Mutating a minibinder against a bacterial MPN domain-containing protein

Target, the MPN domain-containing protein: MVAEGPEVVSYGSDAISPEAAYACLRPVLDDRPTEEFWVLLLDGRHRVLGLAQVTVGTLTASLVHPREVFGPAIRLGAAGLIVAHNHPSGDPEPSTEDLEVTRRLLEVGKLVGIPLLDHLVMGDGSFVSLRRRMGF

Starting binder: DEERERELLRALLRAASAGDEAEAERRQRELRAFLLANGFADFTMLDKEEYRRASRREPFDFVIVPPRRPGDPRPPFFVLFRRRQ

Folding the sequences together gives this model.
Amino acid sequence: MVAEGPEVVSYGSDAISPEAAYACLRPVLDDRPTEEFWVLLLDGRHRVLGLAQVTVGTLTASLVHPREVFGPAIRLGAAGLIVAHNHPSGDPEPSTEDLEVTRRLLEVGKLVGIPLLDHLVMGDGSFVSLRRRMGF
Amino acid sequence: DEERERELLRALLRAASAGDEAEAERRQRELRAFLLANGFADFTMLDKEEYRRASRREPFDFVIVPPRRPGDPRPPFFVLFRRRQ
């Protein structure tokens, strides 16, 4: 069998760039009228393996559960992940709940060995990096 | 096993990211054969509009979107895995 095919889209070589992550997420999250929660799945060199949506399969509001975030990550063999959600209001200021979810995902990431590298809160043409805001 | 599924899925995502239609078709067939042989639920390749319609109407296990370089003019597509029936 021939070696693996073409390269996966690279996110960056040395550091996690919230700006680059934001650019990768815009095509799936930018114009959504409801809140959606997405995962950017990364390999050990911080190259993007793919994007997965977490808040799926319901017509009602749903809570972000770690199993929904880490399931796709485990299935793809991700070495790390960045999560993002949008505020349809256009205001990227994180809520108390956003901070709480981030802390929970940080804890679970340490336990399963797939660290959460950032959480982006996306507004209308803007975002807030919770890594930068919270200092992790 | 799980490692083999991971390898097949990653190969499909890489081919799709590169826009290599012939390779993506081969990888779809491989993954589908693997899933069928192991009794797992199938997947569907959807464009954005198809995904948005499907996601409003019924639950699914998860979706993965192959990564795109910034500025890539090609529309994204969605690999939708359905829940077991």

The structures and binding effects described here all come from prediction, and none has been measured.

The first variant changes the binder's Ala18 to Val and Val65 to Met. Ala18 has no stable contact, while Val65, on the second strand, rests against target Val28 and Trp38 and pairs its backbone with target Leu51. Predicted affinity decreases. Val18 only grazes target Gly5, and Met65 keeps the backbone pairing but trades Trp38 for side-chain contact with Leu51. A flexible methionine may fit here less snugly than valine.

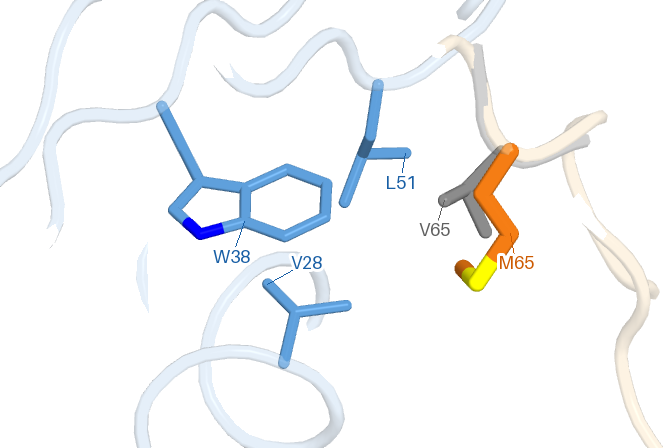
Val65 to Met beside target Val28, Trp38 and Leu51, with the old side chain gray, the new one orange and the target's residues blue. These views use one predicted model apiece and draw its polar contacts as dashes; the text counts only contacts that most of the models share.

Back on the starting design, Ala18 to Trp is paired with Ile64 to Thr. Ala18 is free of the target, and Ile64 lies against target Leu76. The pair is expected to hurt badly, and the binder cannot be placed reliably. Threonine may weaken a hydrophobic contact, though the bulky tryptophan could also be responsible.

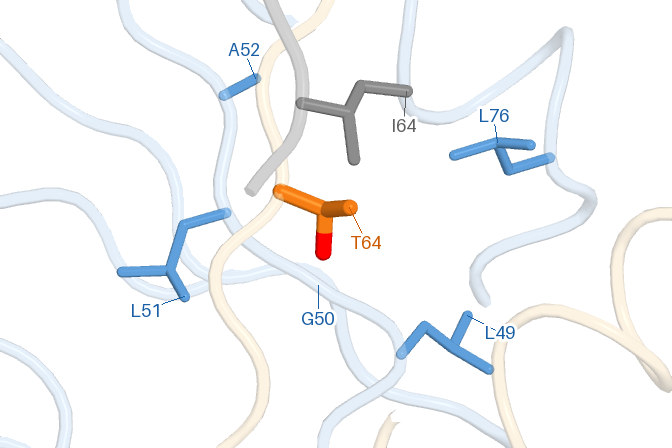
Ile64 to Thr near target Gly50, Leu51 and Leu76.

Next come Arg69 to Tyr, at a loop position without a stable contact, and Phe81 to Tyr, whose original ring leans on target Arg75. Predicted affinity decreases sharply, leaving no trustworthy pose. The old contacts do little to explain so large an effect.

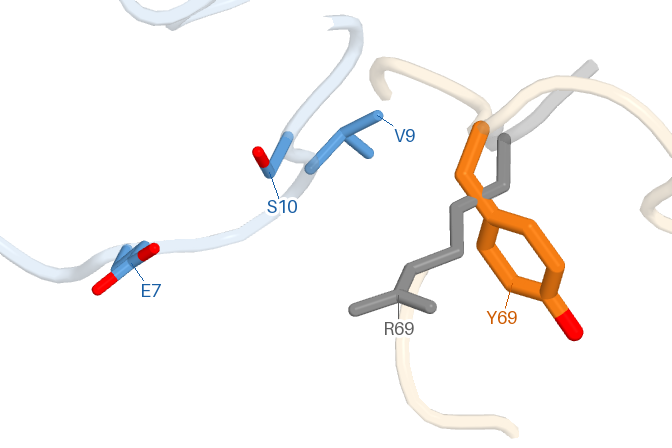
Arg69 to Tyr near target Glu7, Val9 and Ser10.

Glu25 to Asp and Ser55 to Gln alter the second and third helices, where neither original residue engages the target. This variant is expected to help and becomes the running best. Asp25 stays out of contact, while Gln55 hydrogen-bonds to target Gln53. Glutamine's longer reach is the likely reason, although it is not tested alone.

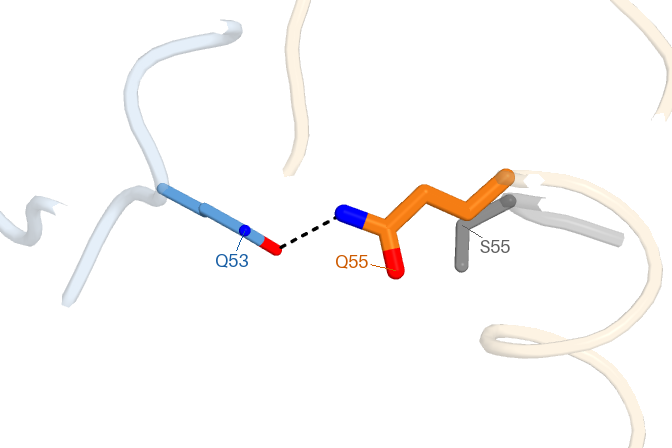
Ser55 to Gln beside target Gln53.

With both mutations carried forward, the next variant makes Glu5 to Asp and Leu9 to Ser in the first helix. Glu5 forms a salt bridge with target Arg75, and Leu9 touches target Leu76. The result is a large decrease in predicted affinity, with no dependable pose. Aspartate keeps the charge but may fall short of the arginine, and serine offers little to a leucine.

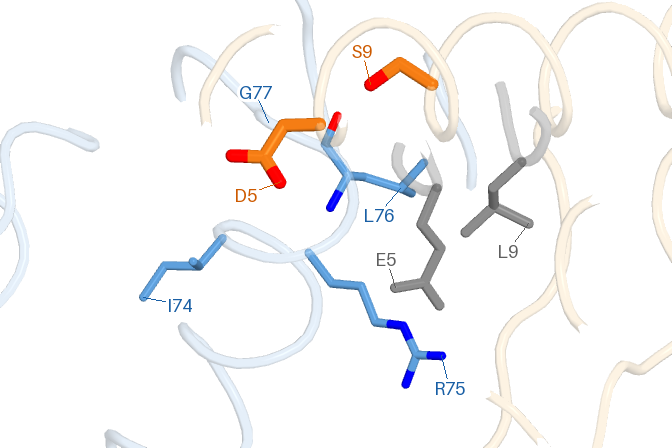
Glu5 to Asp and Leu9 to Ser, overlaid on the earlier pose, near target Arg75 and Leu76.

Gln55 to Val and Val65 to Ile replace the hydrogen-bond partner of target Gln53 and the residue seated on target Val28 and Trp38. Together they are expected to hurt a great deal. Val55 only brushes Gln53. Ile65 retains valine's contacts, but the binder shifts, and its Arg52 loses hold of target Val28, Arg32 and Glu36, including the salt bridge to Glu36. Either the missing amide or the extra bulk could unseat the third helix.

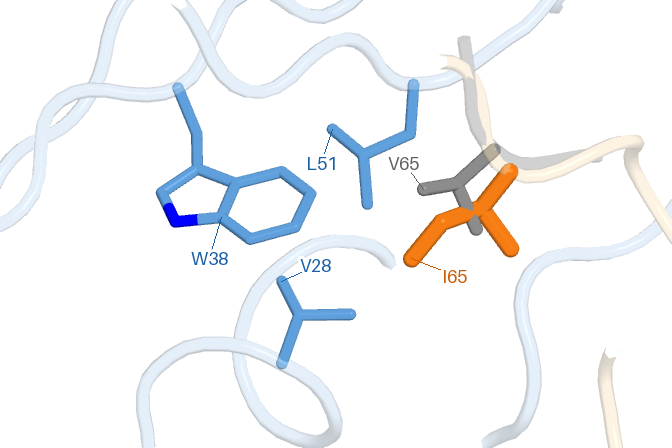
Val65 to Ile beside target Val28, Trp38 and Leu51.

Another variant combines Arg10 to Tyr with Phe78 to Trp. Arg10 lies along target Leu49 and Leu76 and hydrogen-bonds to the backbone of target Leu76 and Gly77, while Phe78 meets target Trp38. Predicted affinity decreases steeply, and the placement becomes uncertain. Tyrosine probably cannot reproduce arginine's hydrogen bonds to backbone carbonyls, and the larger ring at 78 may crowd its neighbors.

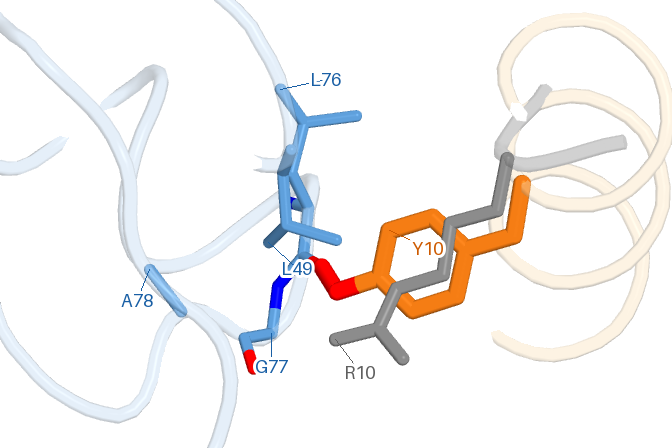
Arg10 to Tyr near target Leu49, Leu76 and Gly77.

Lys48 to Asn changes a residue salt-bridged to target Asp31, and Pro70 to Trp one with no stable contact. These mutations are expected to hurt. Asn48 loses touch with the target, Trp70 reaches target Ala23, and the binder's Phe81 leaves target Arg75. The new nonpolar contact apparently fails to make up for what is lost.

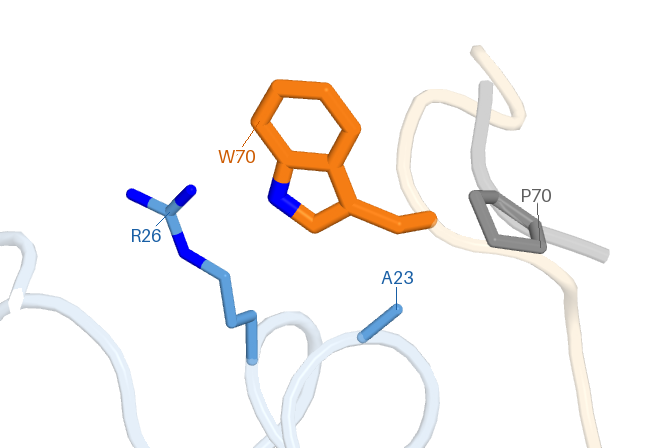
Pro70 to Trp near target Ala23 and Arg26.

Val65 to Thr, again at the contact with target Val28 and Trp38, comes with Arg84 to Glu, where the old side chain sits near the like charge of target Arg75. Predicted affinity decreases greatly, and no convincing pose emerges. The charge reversal looks favorable on paper, so suspicion falls on putting a hydroxyl into a hydrophobic patch.

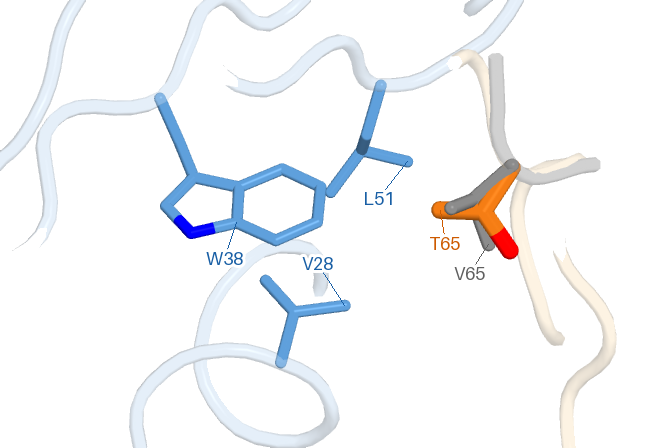
Val65 to Thr beside target Val28, Trp38 and Leu51.

Leu9 to Trp and Phe62 to Asp follow. Leu9 contacts target Leu76, and Phe62 covers target Pro72 and Arg75. This combination is expected to hurt severely, with no reliable placement. Tryptophan may be too large at 9, and aspartate, though complementary to arginine in charge, gives up the ring's broad surface.

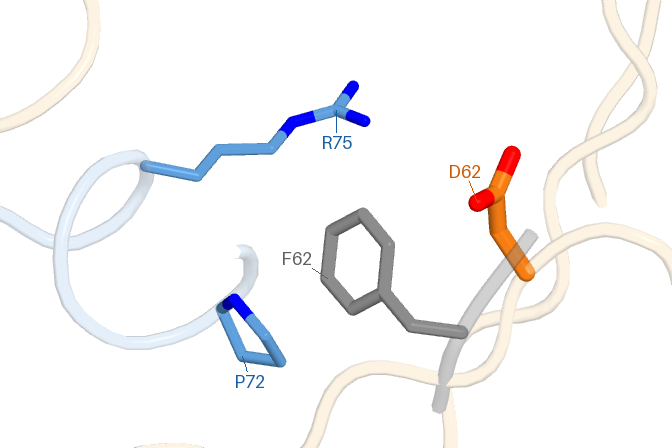
Phe62 to Asp, overlaid on the earlier pose, near target Pro72 and Arg75.

Glu2 to Arg and Pro76 to Ile affect the first helix and a loop, at binder positions with no lasting contact. Predicted affinity increases, and both mutations enter the running best. Arg2 remains free, while Ile76 settles against target Pro27. That added hydrophobic contact is a plausible cause, though the charge change may contribute.

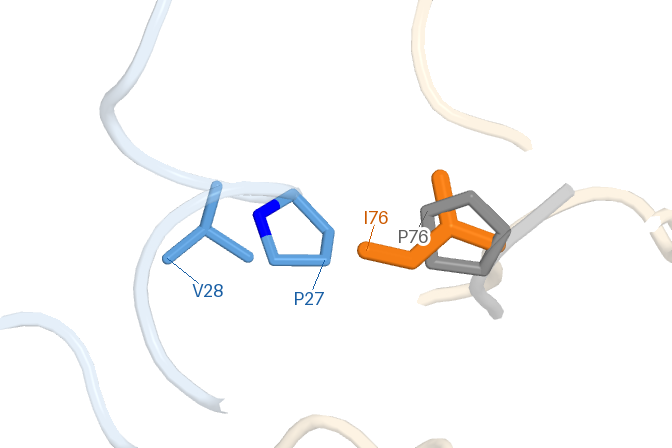
Pro76 to Ile beside target Pro27 and Val28.

On this new background, Pro75 to Gly is tried with Leu80 to Arg, on the third strand. Neither original residue holds the target steadily. A large decrease in predicted affinity follows, and the pose is unresolved. Exchanging rigid proline for glycine may loosen the loop, but the contacts cannot settle the cause.

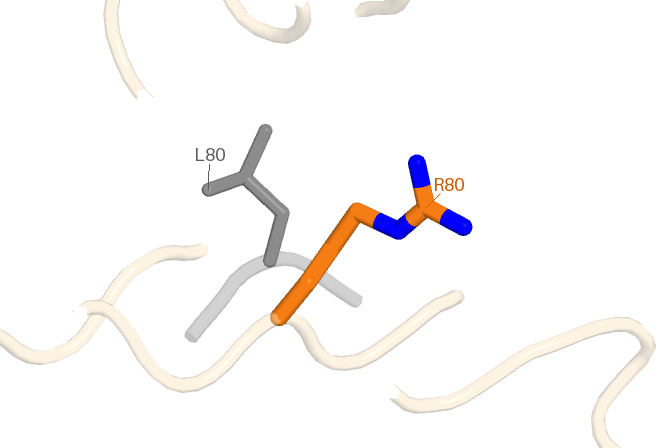
Leu80 to Arg, with no target residue close enough to draw.

Leu80 to Arg then appears with Asp72 to Ser, another loop position clear of the target. This too is expected to hurt badly. Ser72 makes no contact, and Arg80 approaches the like charge of target Arg75. The binder's Ile76 leaves target Pro27, its Arg69 loses a hydrogen bond to target Glu4, and its Phe77 replaces Phe78 against target Trp38, which suggests a rearranged loop.

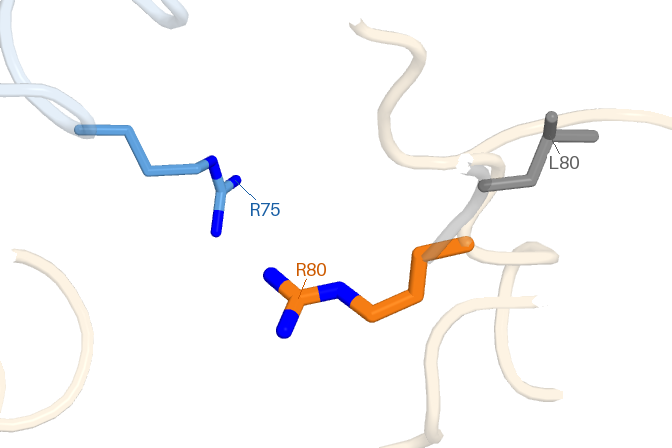
Leu80 to Arg near target Arg75.

Ile64 to Gly and Val65 to Ile change adjacent strand residues. Ile64 touches target Gly50 and Leu76, while Val65 contacts target Trp38 and pairs with the backbone of target Leu51. Predicted affinity decreases drastically, and the model finds no secure pose. Glycine removes a hydrophobic side chain and favors strands poorly, though isoleucine at 65 may share the blame.

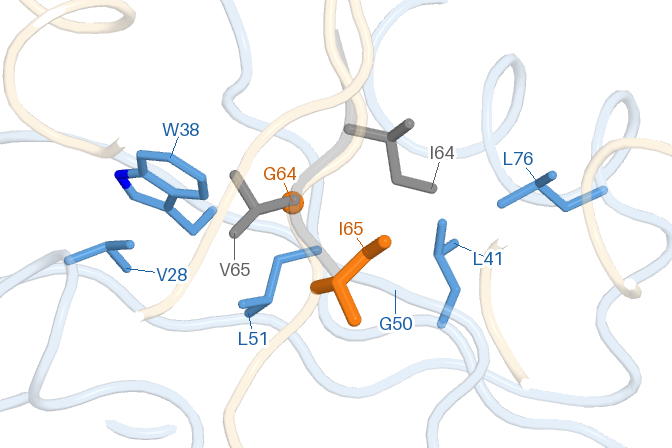
Ile64 to Gly and Val65 to Ile near target Trp38, Gly50, Leu51 and Leu76.

In the next variant, Arg14 to His accompanies Pro67 to Arg. Arg14 skims target Val2 and Ala3, and Pro67 nestles against target Pro6, Val48 and Leu49. The mutations are expected to hurt greatly, leaving the placement in doubt. A long, charged side chain probably suits that nonpolar spot less well than compact proline.

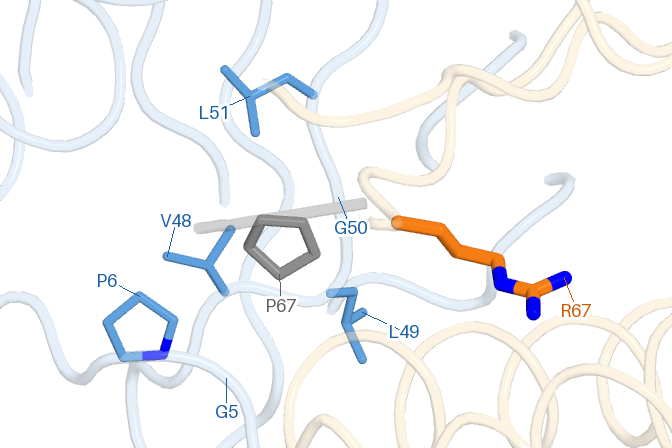
Pro67 to Arg, overlaid on the earlier pose, near target Pro6, Val48 and Leu49.

Phe62 to Trp and Phe81 to Glu replace rings that both lean on target Arg75, with Phe62 also touching target Pro72. Predicted affinity decreases by a wide margin. Trp62 keeps only Arg75, Glu81 makes no stable contact, and the binder's Arg69 releases target Glu4. As at 62 earlier, an acid seems a poor substitute for a ring beside this arginine, although the tryptophan may also fit badly.

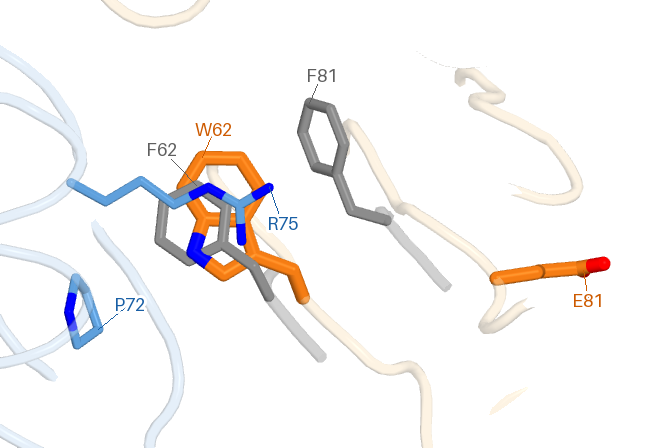
Phe62 to Trp and Phe81 to Glu near target Pro72 and Arg75.

Leu35 to Tyr, in the second helix, is combined with Leu80 to Arg. Neither leucine has a stable target contact. The variant is expected to help and becomes the running best. Tyr35 stays off the target, and Arg80 again sits near target Arg75. The binder's Glu5 and Leu9 now press against that arginine and its Val65 against target Leu51, while contacts with target Glu4, Leu49 and Pro72 are lost. The gain has no clear explanation. Since Arg80 is evidently tolerated here, the earlier losses may owe more to the accompanying loop mutations, unless Tyr35 compensates for it.

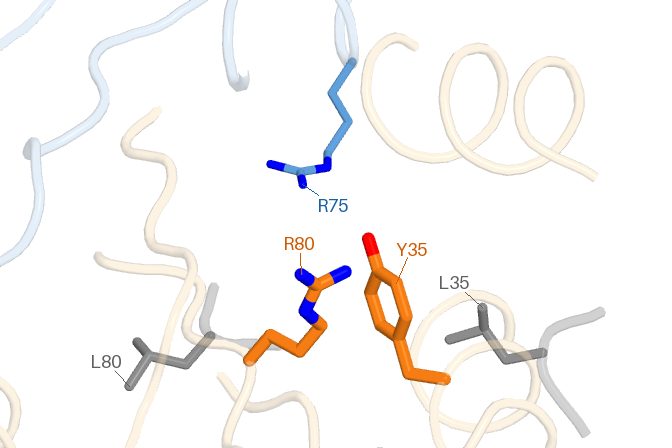
Leu35 to Tyr and Leu80 to Arg, with target Arg75.

That design is the best overall, with a confidently modelled interface and a large increase in predicted affinity over the start. It carries Glu2 to Arg, Glu25 to Asp, Leu35 to Tyr, Ser55 to Gln, Pro76 to Ile and Leu80 to Arg.

Final binder: DRERERELLRALLRAASAGDEAEADRRQRELRAFYLANGFADFTMLDKEEYRRAQRREPFDFVIVPPRRPGDPRPIFFVRFRRRQ

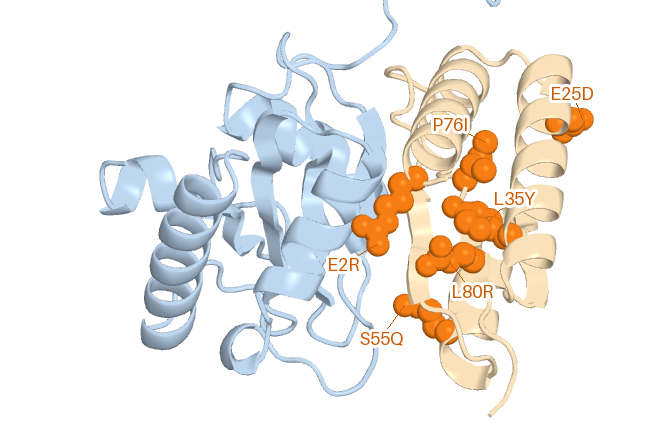
The final complex, with the target pale blue, the binder pale orange and side chains that differ from the start as orange spheres.

The predictions favor a binder strand paired with the backbone of target Leu51, with Ile64 and Val65 supplying branched hydrophobic side chains and Pro67 resting on target Val48. The target's Pro27, Val28 and Trp38 call for nonpolar cover, which in the final model comes from the binder's Pro75 and Phe77 rather than Ile76 and Phe78. Around target Arg75 and Leu76, the favored binder residues are a long acid at 5, leucine at 9, arginine at 10 and phenylalanine at 62 and 81. The third helix supplies the polar partners: Lys48 for target Asp31, Arg52 for target Glu36, and Tyr51 and Gln55 for target Gln53.

Because the mutations come in pairs, these individual preferences remain inferences. The predictions argue against shortening salt-bridging side chains, swapping rings for acids beside target Arg75, and making the hydrophobic contacts polar or bulkier. Every predicted gain comes from positions that previously had no stable contact with the target.